# Swapping side chains on a minibinder for cytochrome C

The target is cytochrome C from Pseudomonadota.

Target sequence: MEPCGQTRGMGQGREMDFGQNSSNNQTPIADDTREFVKMPEMARKIMRKRMLNNLMALNQIHGLLADGKLKDAADIAETQIGNRRIDGGTGKGPSQFMPIGMRQMAMSMHKSVNEFARIARTGETTKAYTALQTITSVCVACHLSYRTQ

Starting binder: MSWDEEFARLMMAMQMLHQAFQDFLRRSDRDDDDDDDDDDRERRILRMFHRAFRDLLMKMIRILR

Backbone model:
């Protein structure tokens, strides 16, 4: 979705309004280029709680991998992230407000978690860390692309 | 500085740590000398990366709370 009307402060005559984003005036909060995703407050609270749970699971996974407990790490990944869909799969929660690109990133996260769990169960420690970084990369991409507030 | 800005900076730091970690893993794969001290050093470095990932994750957790 384009930022309709907003970016074009009407100064015009100057294609450089996008160049203006680099030179025109500094908006007080020009650091936020993420797409705003409008959600009701209850949906935002559910999303925040899920994001907290995902971060806590990632923290546990890092600890288990450091202790050489790859099967336990795979179990945490699957039970806390891979098998826990937002909305419980009902479609009546936060996912109904997510743009398609954001939903696609959520699916990629579940796919990368399942791949991590598969690899971790093989005992291949280095490959498991590489697969874990794929999960983290999806987290980064989504959080650098979207905001809910 | 807003919560969202600090969170984004921590995500960027996570991405940089991610790259450094992959570089470390690639080097470890090429050095397959069976030296016990090398194995202990590798585990120690893995734990250092691990703590760094955990520290970043805990900071992000605090921001979301």
């Amino acid at each position: 979705m384009e930022p309709c009307g907003q970016t074009r402060g009407m100064g015009q005559g100057r294609e450089m309004d996008f160049g203006q984003n680099s030179s025109n005036n500094q908006t007080p909060i020009a650091d936020d280029t993420r797409e705003f995703v409008k959600m009701p407050e209850m949906a935002r609270k559910i999303m925040r709680k899920r994001m907290l749970n995902n971060l806590m699971a990632l923290n546990q996974i890092h600890g288990l991998l450091a202790d050489g407990k790859l099967k336990d790490a795979a179990d945490i990944a699957e039970t806390q992230i891979g098998n826990r869909r937002i909305d419980g799969g009902t479609g009546k929660g936060p996912s109904q407000f997510m743009p398609i690109g954001m939903r696609q990133m959520a699916m990629s996260m579940h796919k990368s978690v399942n791949e991590f769990a598969r690899i971790a169960r093989t005992g291949e420690t280095t490959k498991a860390y590489t697969a874990l970084q794929t999960i983290t990369s999806v987290c980064v991409a989504c959080h650098l692309s979207y905001r809910t507030q | 500085m807003s919560w969202d800005e600090e969170f984004a900076r921590l995500m960027m730091a996570m991405q940089m740590l991610h790259q450094a970690f992959q570089d470390f893993l690639r080097r470890s794969d090429r050095d397959d000398d069976d030296d016990d001290d090398d194995d202990d050093r590798e585990r120690r470095i893995l734990r250092m990366f691990h703590r760094a990932f955990r520290d970043l994750l805990m900071k992000m957790i605090r921001i979301l709370r």

All structures and binding effects here are model predictions, and experiments might show something different.

## M11R and Q15L

Gain, loss or no change from M11R with Q15L?

Result: A large predicted loss. On the starting binder's first helix, Met11 lies against target Cys139, Val140 and His143, and Gln15 against Val140. The new design cannot be placed reliably, perhaps because arginine brings charge into a largely nonpolar patch.

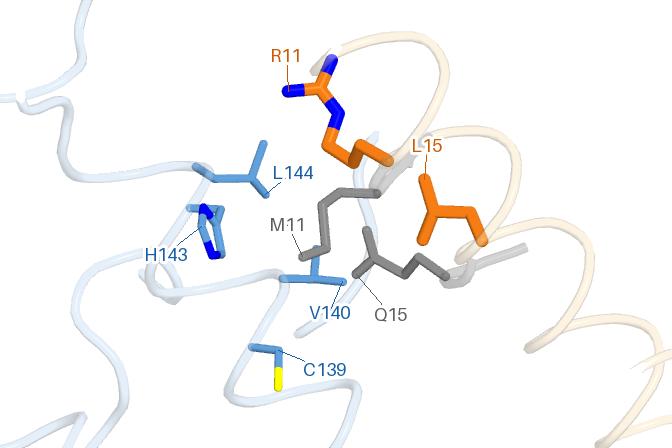
M11R and Q15L near Cys139, Val140 and His143, with old side chains gray, new ones orange and target residues blue. These views use one predicted model apiece and draw its polar contacts as dashes; some don't hold up in repeat predictions, and the text doesn't count them.

## M14N, Q15F, I61G and L64R

Do M14N, Q15F, I61G and L64R make a better binder?

Result: No, a worse one is predicted. Met14 and Gln15 had touched target Thr136 and Val140, while second-helix Ile61 and Leu64 covered the patch around target Leu52. No dependable pose emerges; glycine and arginine plausibly spoil that hydrophobic cover.

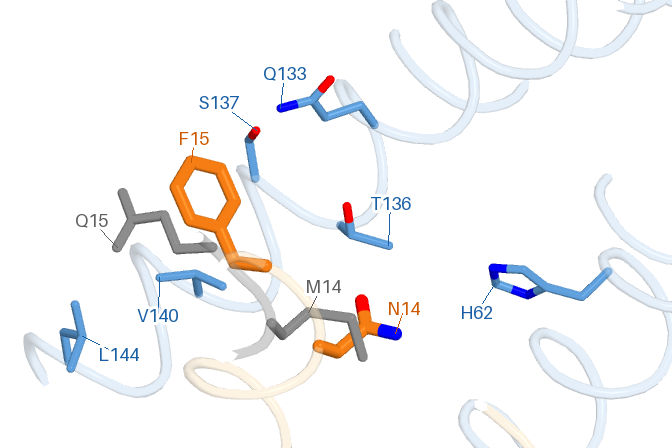
Q15F and M14N near target Thr136, Ser137 and Val140.

## Q22N and M58Y

Could Q22N with M58Y weaken the interaction?

Result: Unlikely; it should stay similar. The pose shifts, and first-helix Asn22 hydrogen-bonds to target Gln133, which Gln22 simply leaned on. Second-helix position 58 contributes little either way. The starting binder remains the current lead.

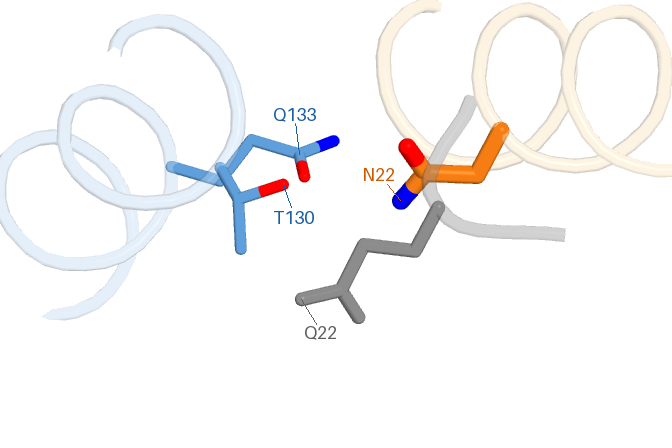
Q22N near target Thr130 and Gln133.

## M11L and H18Q

Gain, loss or no change from M11L with H18Q?

Result: A predicted gain, making this the current lead. In a shifted pose, Leu11 keeps target Cys139 and His143 but leaves Val140. First-helix Gln18 retains histidine's contact with target Gln133 and adds a hydrogen bond to Thr136. Either swap could be responsible.

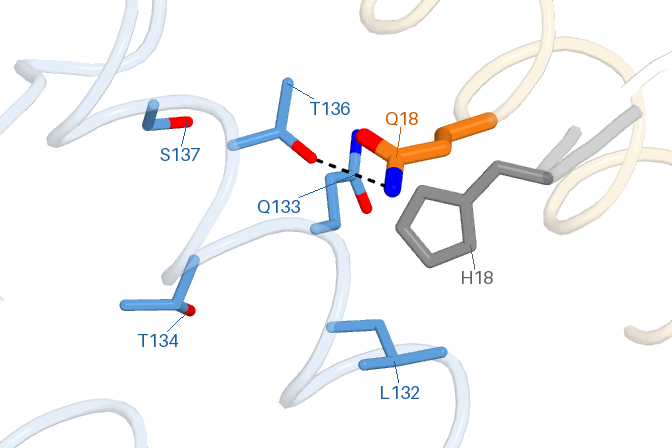
H18Q near target Gln133 and Thr136.

## W3K, Q15H, F21W and H50Y

Do W3K, Q15H, F21W and H50Y improve the binder?

Result: No, modelled binding worsens. The binder's Trp3, Gln15 and His50 had hydrogen-bonded to target Gln149, Ser137 and Tyr129, respectively. Their replacements lose these bonds, a plausible cost, while Trp21 meets Tyr129 as phenylalanine did.

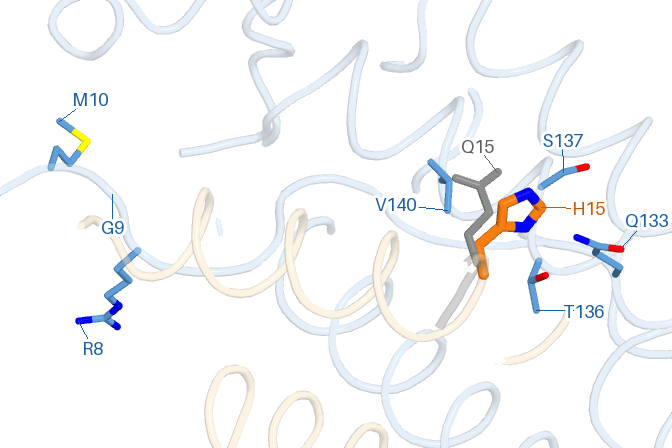
Q15H near target Gln133 and Ser137.

## H50R and L57I

Could H50R with L57I weaken the interaction?

Result: Unlikely; it should strengthen it, and this becomes the current lead. On the second helix, Arg50 trades histidine's hydrogen bond to target Tyr129 for a salt bridge with Asp67. Ile57 keeps target Leu58 and Asn59 and adds Leu55. Charge pairing and hydrophobic packing may both help.

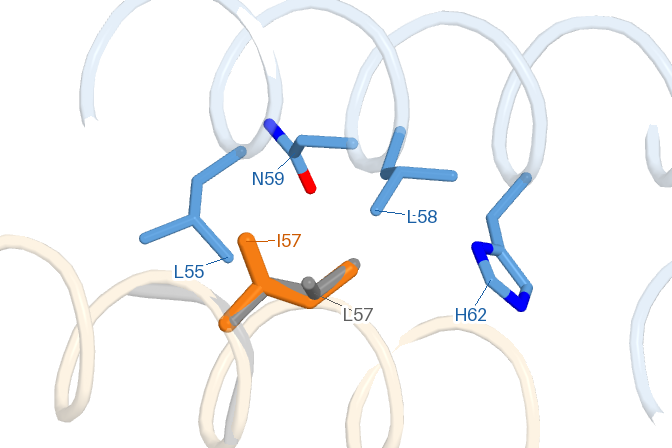
L57I near target Leu55, Leu58 and Asn59.

## D4E and I57P

Gain, loss or no change from D4E with I57P?

Result: A heavy predicted loss, with no trustworthy pose. First-helix Asp4 had paired with target Arg34, and Ile57 with the Leu55 patch. Glutamate preserves the charge, so helix-breaking proline is the likelier cause.

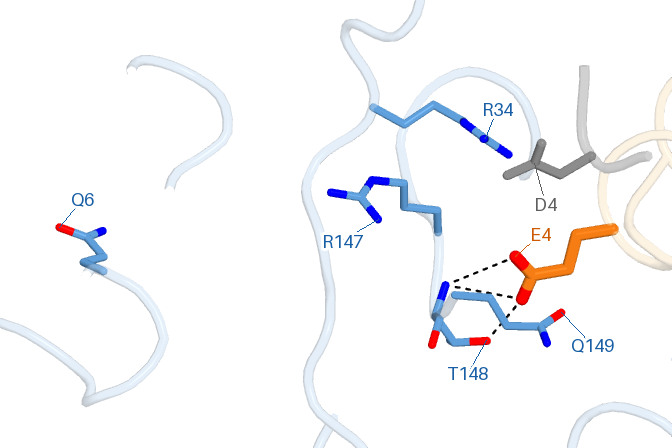
D4E near target Arg34.

## W3L and R54L

Do W3L and R54L make a better binder?

Result: No, a far worse one in the model. At the first helix's tip, Trp3 touched target Arg8 and hydrogen-bonded to Gln149; smaller Leu3 finds no lasting partner. Position 54 only grazes target Asn59 either way, so suspicion falls on the missing ring.

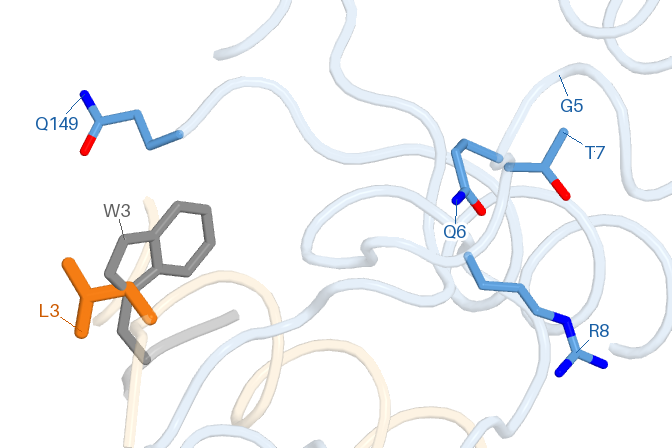
W3L near target Arg8 and Gln149.

## M14Y and Q15M

Could M14Y with Q15M weaken the interaction?

Result: Unlikely; little change is expected. As the pose shifts, Tyr14 keeps target Thr136, reaches Leu58 and hydrogen-bonds to His62. Met15 retains target Val140 but loses Thr136 and the Ser137 bond. These effects may cancel, and the current lead stays.

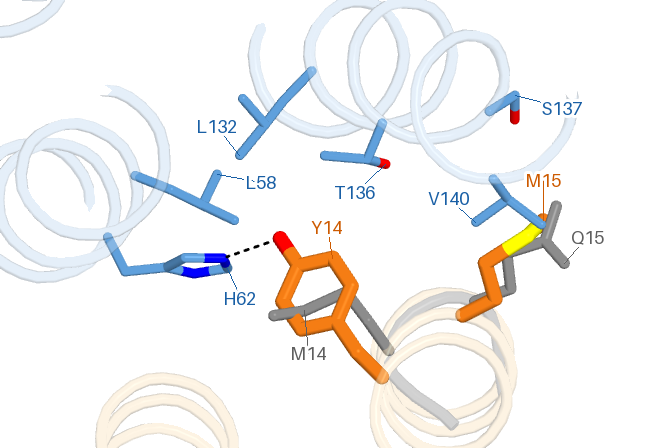
M14Y and Q15M near target His62, Ser137 and Val140.

## Q18M and M60I

Gain, loss or no change from Q18M with M60I?

Result: A steep computed loss. Met18 touches target Leu132 and Gln133 but gives up glutamine's bond to Thr136. Second-helix Ile60 meets target Leu55 as methionine did, suggesting that lost polarity at 18 matters more.

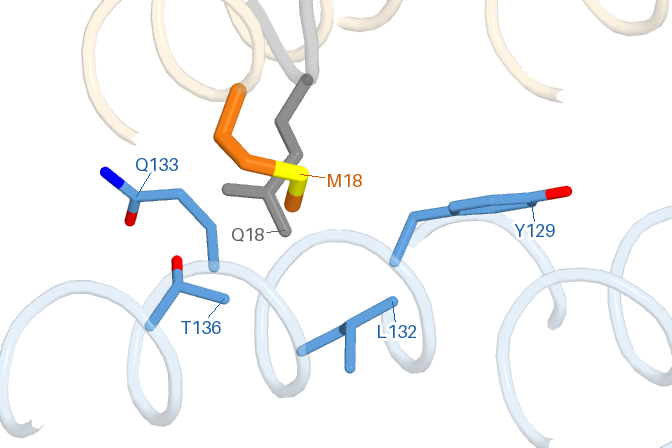
Q18M near target Leu132, Gln133 and Thr136.

## Q18N and R50Q

Do Q18N and R50Q improve the binder?

Result: No, predicted binding is much poorer. Shorter Asn18 loses the hydrogen bond to target Thr136, and neutral Gln50 exchanges the Asp67 salt bridge for a bond to Tyr129. The pose shifts, also separating binder Asp4 from target Arg34. Neither swap can be singled out.

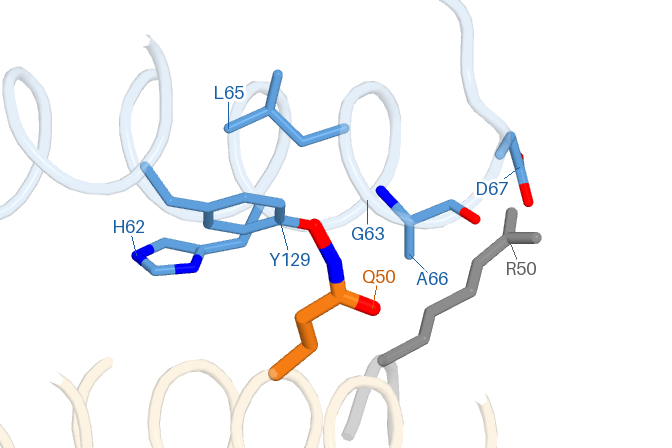
R50Q near target Ala66, Asp67 and Tyr129.

## W3Y, F7S, Q18H and I61Q

Could W3Y, F7S, Q18H and I61Q weaken the interaction?

Result: Yes, they likely weaken it greatly, and the binder's placement becomes uncertain. Trp3 and Gln18 had supplied hydrogen bonds, while first-helix Phe7 covered target Met51, Leu55 and His143, and Ile61 covered Leu52, Leu55 and Met56. Polar serine and glutamine probably suit these oily surfaces poorly.

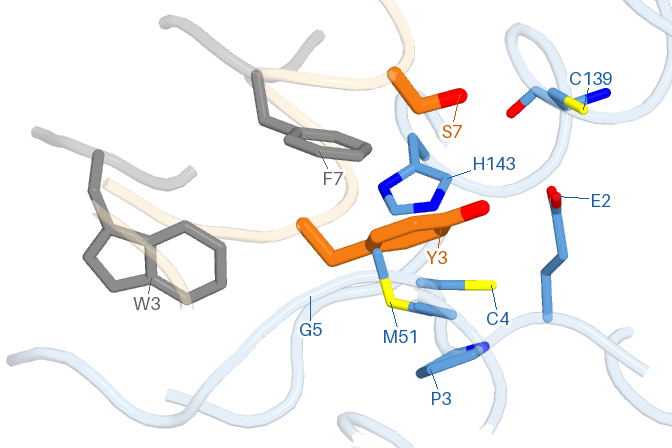
W3Y and F7S, overlaid on the earlier pose, near target Cys4, Met51 and His143.

## Q18E, F21L, L46I and A52E

Gain, loss or no change from Q18E, F21L, L46I and A52E?

Result: A modelled gain, and all four carry into the current lead. Glu18 preserves the bond to target Thr136, and Leu21 the contact with Tyr129. On the second helix, Ile46 newly reaches target Ala66, while position 52 stays uninvolved. Binder Leu25 gains target Thr126 and Tyr129, but Arg50 loses its salt bridge. No single swap earns the credit.

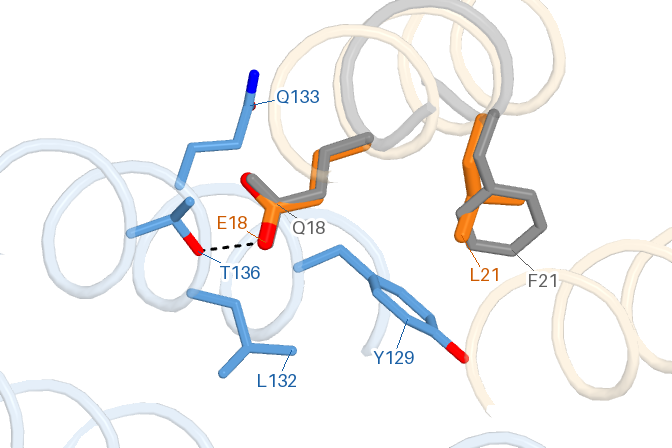
Q18E and F21L near target Tyr129, Gln133 and Thr136.

## A8L and M12I

Do A8L and M12I make a better binder?

Result: No, it is predicted to be about the same. On the first helix, Leu8 rests on target Leu144, which alanine hardly reached, and Ile12 replaces methionine against Val140. The extra packing brings no evident benefit, so the current lead stays.

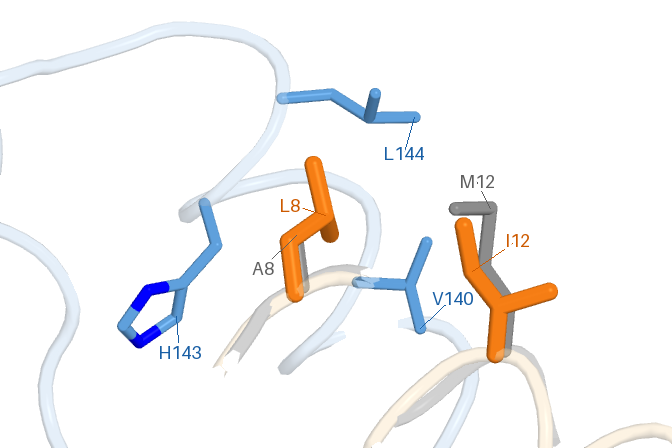
A8L and M12I near target Val140 and Leu144.

## F7K and F53L

Could F7K with F53L weaken the interaction?

Result: Yes, probably severely. The binder adopts a different pose. Charged Lys7 abandons phenylalanine's patch of target Met51, Leu55 and His143, and second-helix Leu53 only brushes target His62, where Phe53 had rested. Losing either ring could contribute.

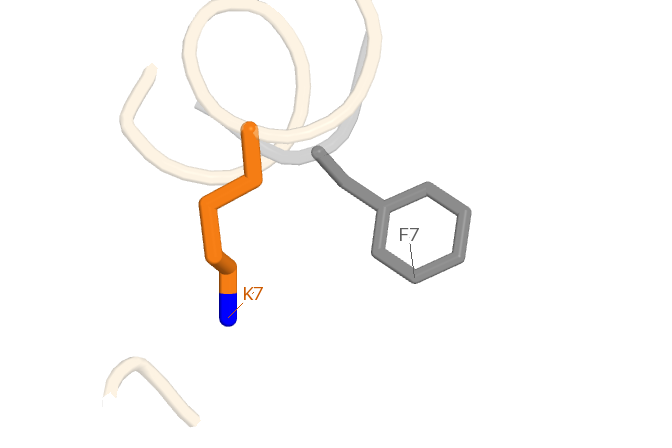
F7K, with the old binder overlaid on the new pose and no target residue near enough to draw.

## F7V and E18N

Gain, loss or no change from F7V with E18N?

Result: No real change is predicted, and the current lead stays. Val7 keeps only target His143, suggesting a smaller nonpolar side chain can suffice. Asn18 hydrogen-bonds to the target's Tyr129 backbone instead of Thr136, so that bond appears replaceable.

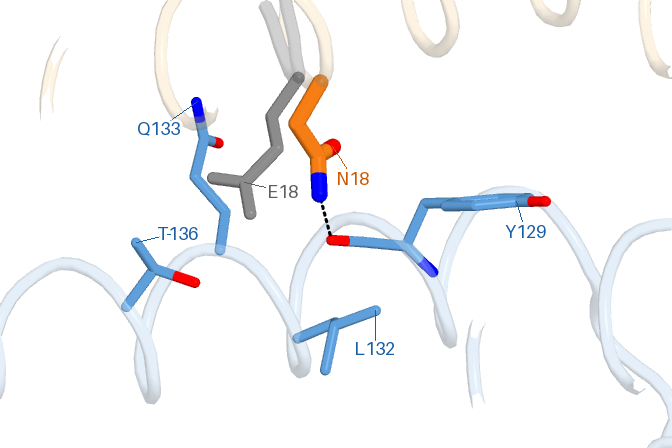
E18N near target Tyr129, Gln133 and Thr136.

## M12F, M14H, E18P and R54E

Do M12F, M14H, E18P and R54E improve the binder?

Result: No, it is computed to be far worse. Phe12 loses target Val140, His14 moves closer to Thr136, Pro18 forfeits the Thr136 bond, and position 54 stays marginal. Proline may distort the first helix: the pose shifts, and binder Leu11 leaves target Cys139 and His143.

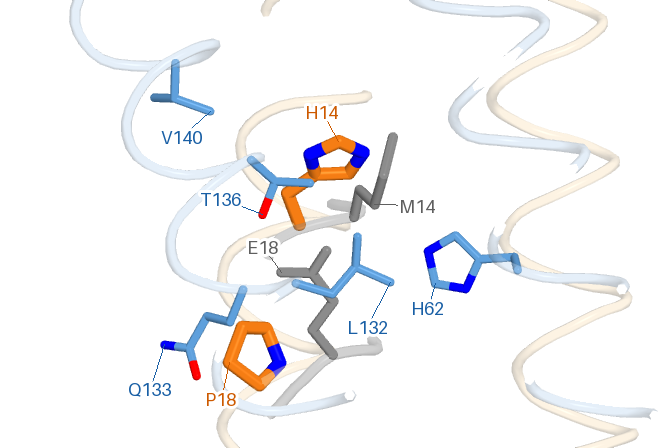
E18P and M14H near target Gln133 and Thr136.

## W3Q and R65W

Could W3Q with R65W weaken the interaction?

Result: Yes, it likely does. Trp3 lay along the target's Thr7–Gly9 loop, hydrogen-bonding to the Arg8 backbone; Gln3 holds nothing steadily. The binder's terminal residue 65 only skims target Arg48 and Leu52 either way, again implicating the loss of Trp3.

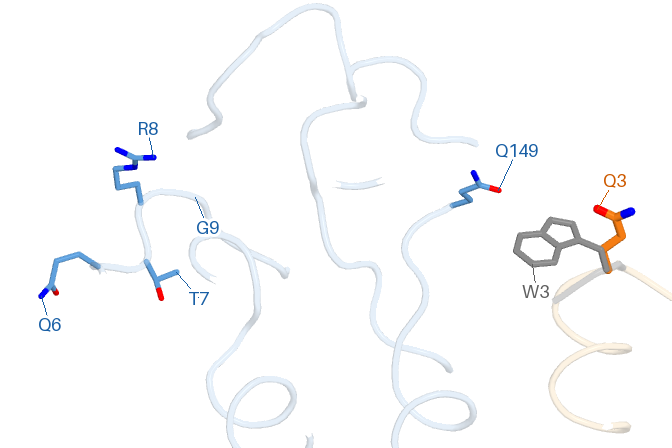
W3Q near target Thr7, Arg8 and Gly9.

## What this target wants

The best design carries M11L, H18E (by way of glutamine), F21L, L46I, H50R, A52E and L57I. Its modelled interface is confident, and it is predicted to bind far better than the start.

Final binder: MSWDEEFARLLMAMQMLEQALQDFLRRSDRDDDDDDDDDDRERRIIRMFRREFRDLIMKMIRILR

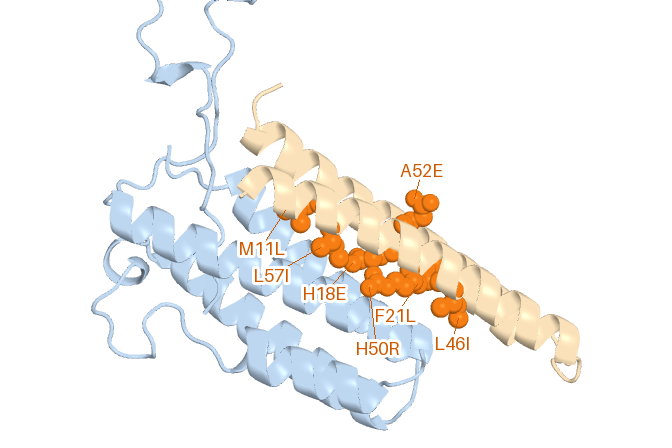
The final complex, with the target pale blue, the binder pale orange and side chains that differ from the start as orange spheres.

The predictions favor a hydrophobic core of binder residues: Leu11 against target Cys139, Val140 and His143; Phe7, or perhaps valine, beside His143; and Ile57, Met60, Ile61 and Leu64 over the target helix bearing Leu52 and Leu55. Further along, binder Leu21 and Leu25 cover target Tyr129, and binder Phe53 meets His62.

Around that core, they favor polar partners: binder Asp4 for target Arg34, Gln15 for Ser137, and glutamate or glutamine at 18 for Thr136. Binder Arg50 ends up hydrogen-bonded to target Asn59, so its earlier salt bridge seems dispensable. Trp3 looks worth keeping beside the target's N-terminal loop, since every design replacing it fares worse.

They disfavor proline within either helix and charged or polar side chains at binder positions 7, 11, 61 and 64. Because the swaps all come in groups, each of these preferences remains an inference.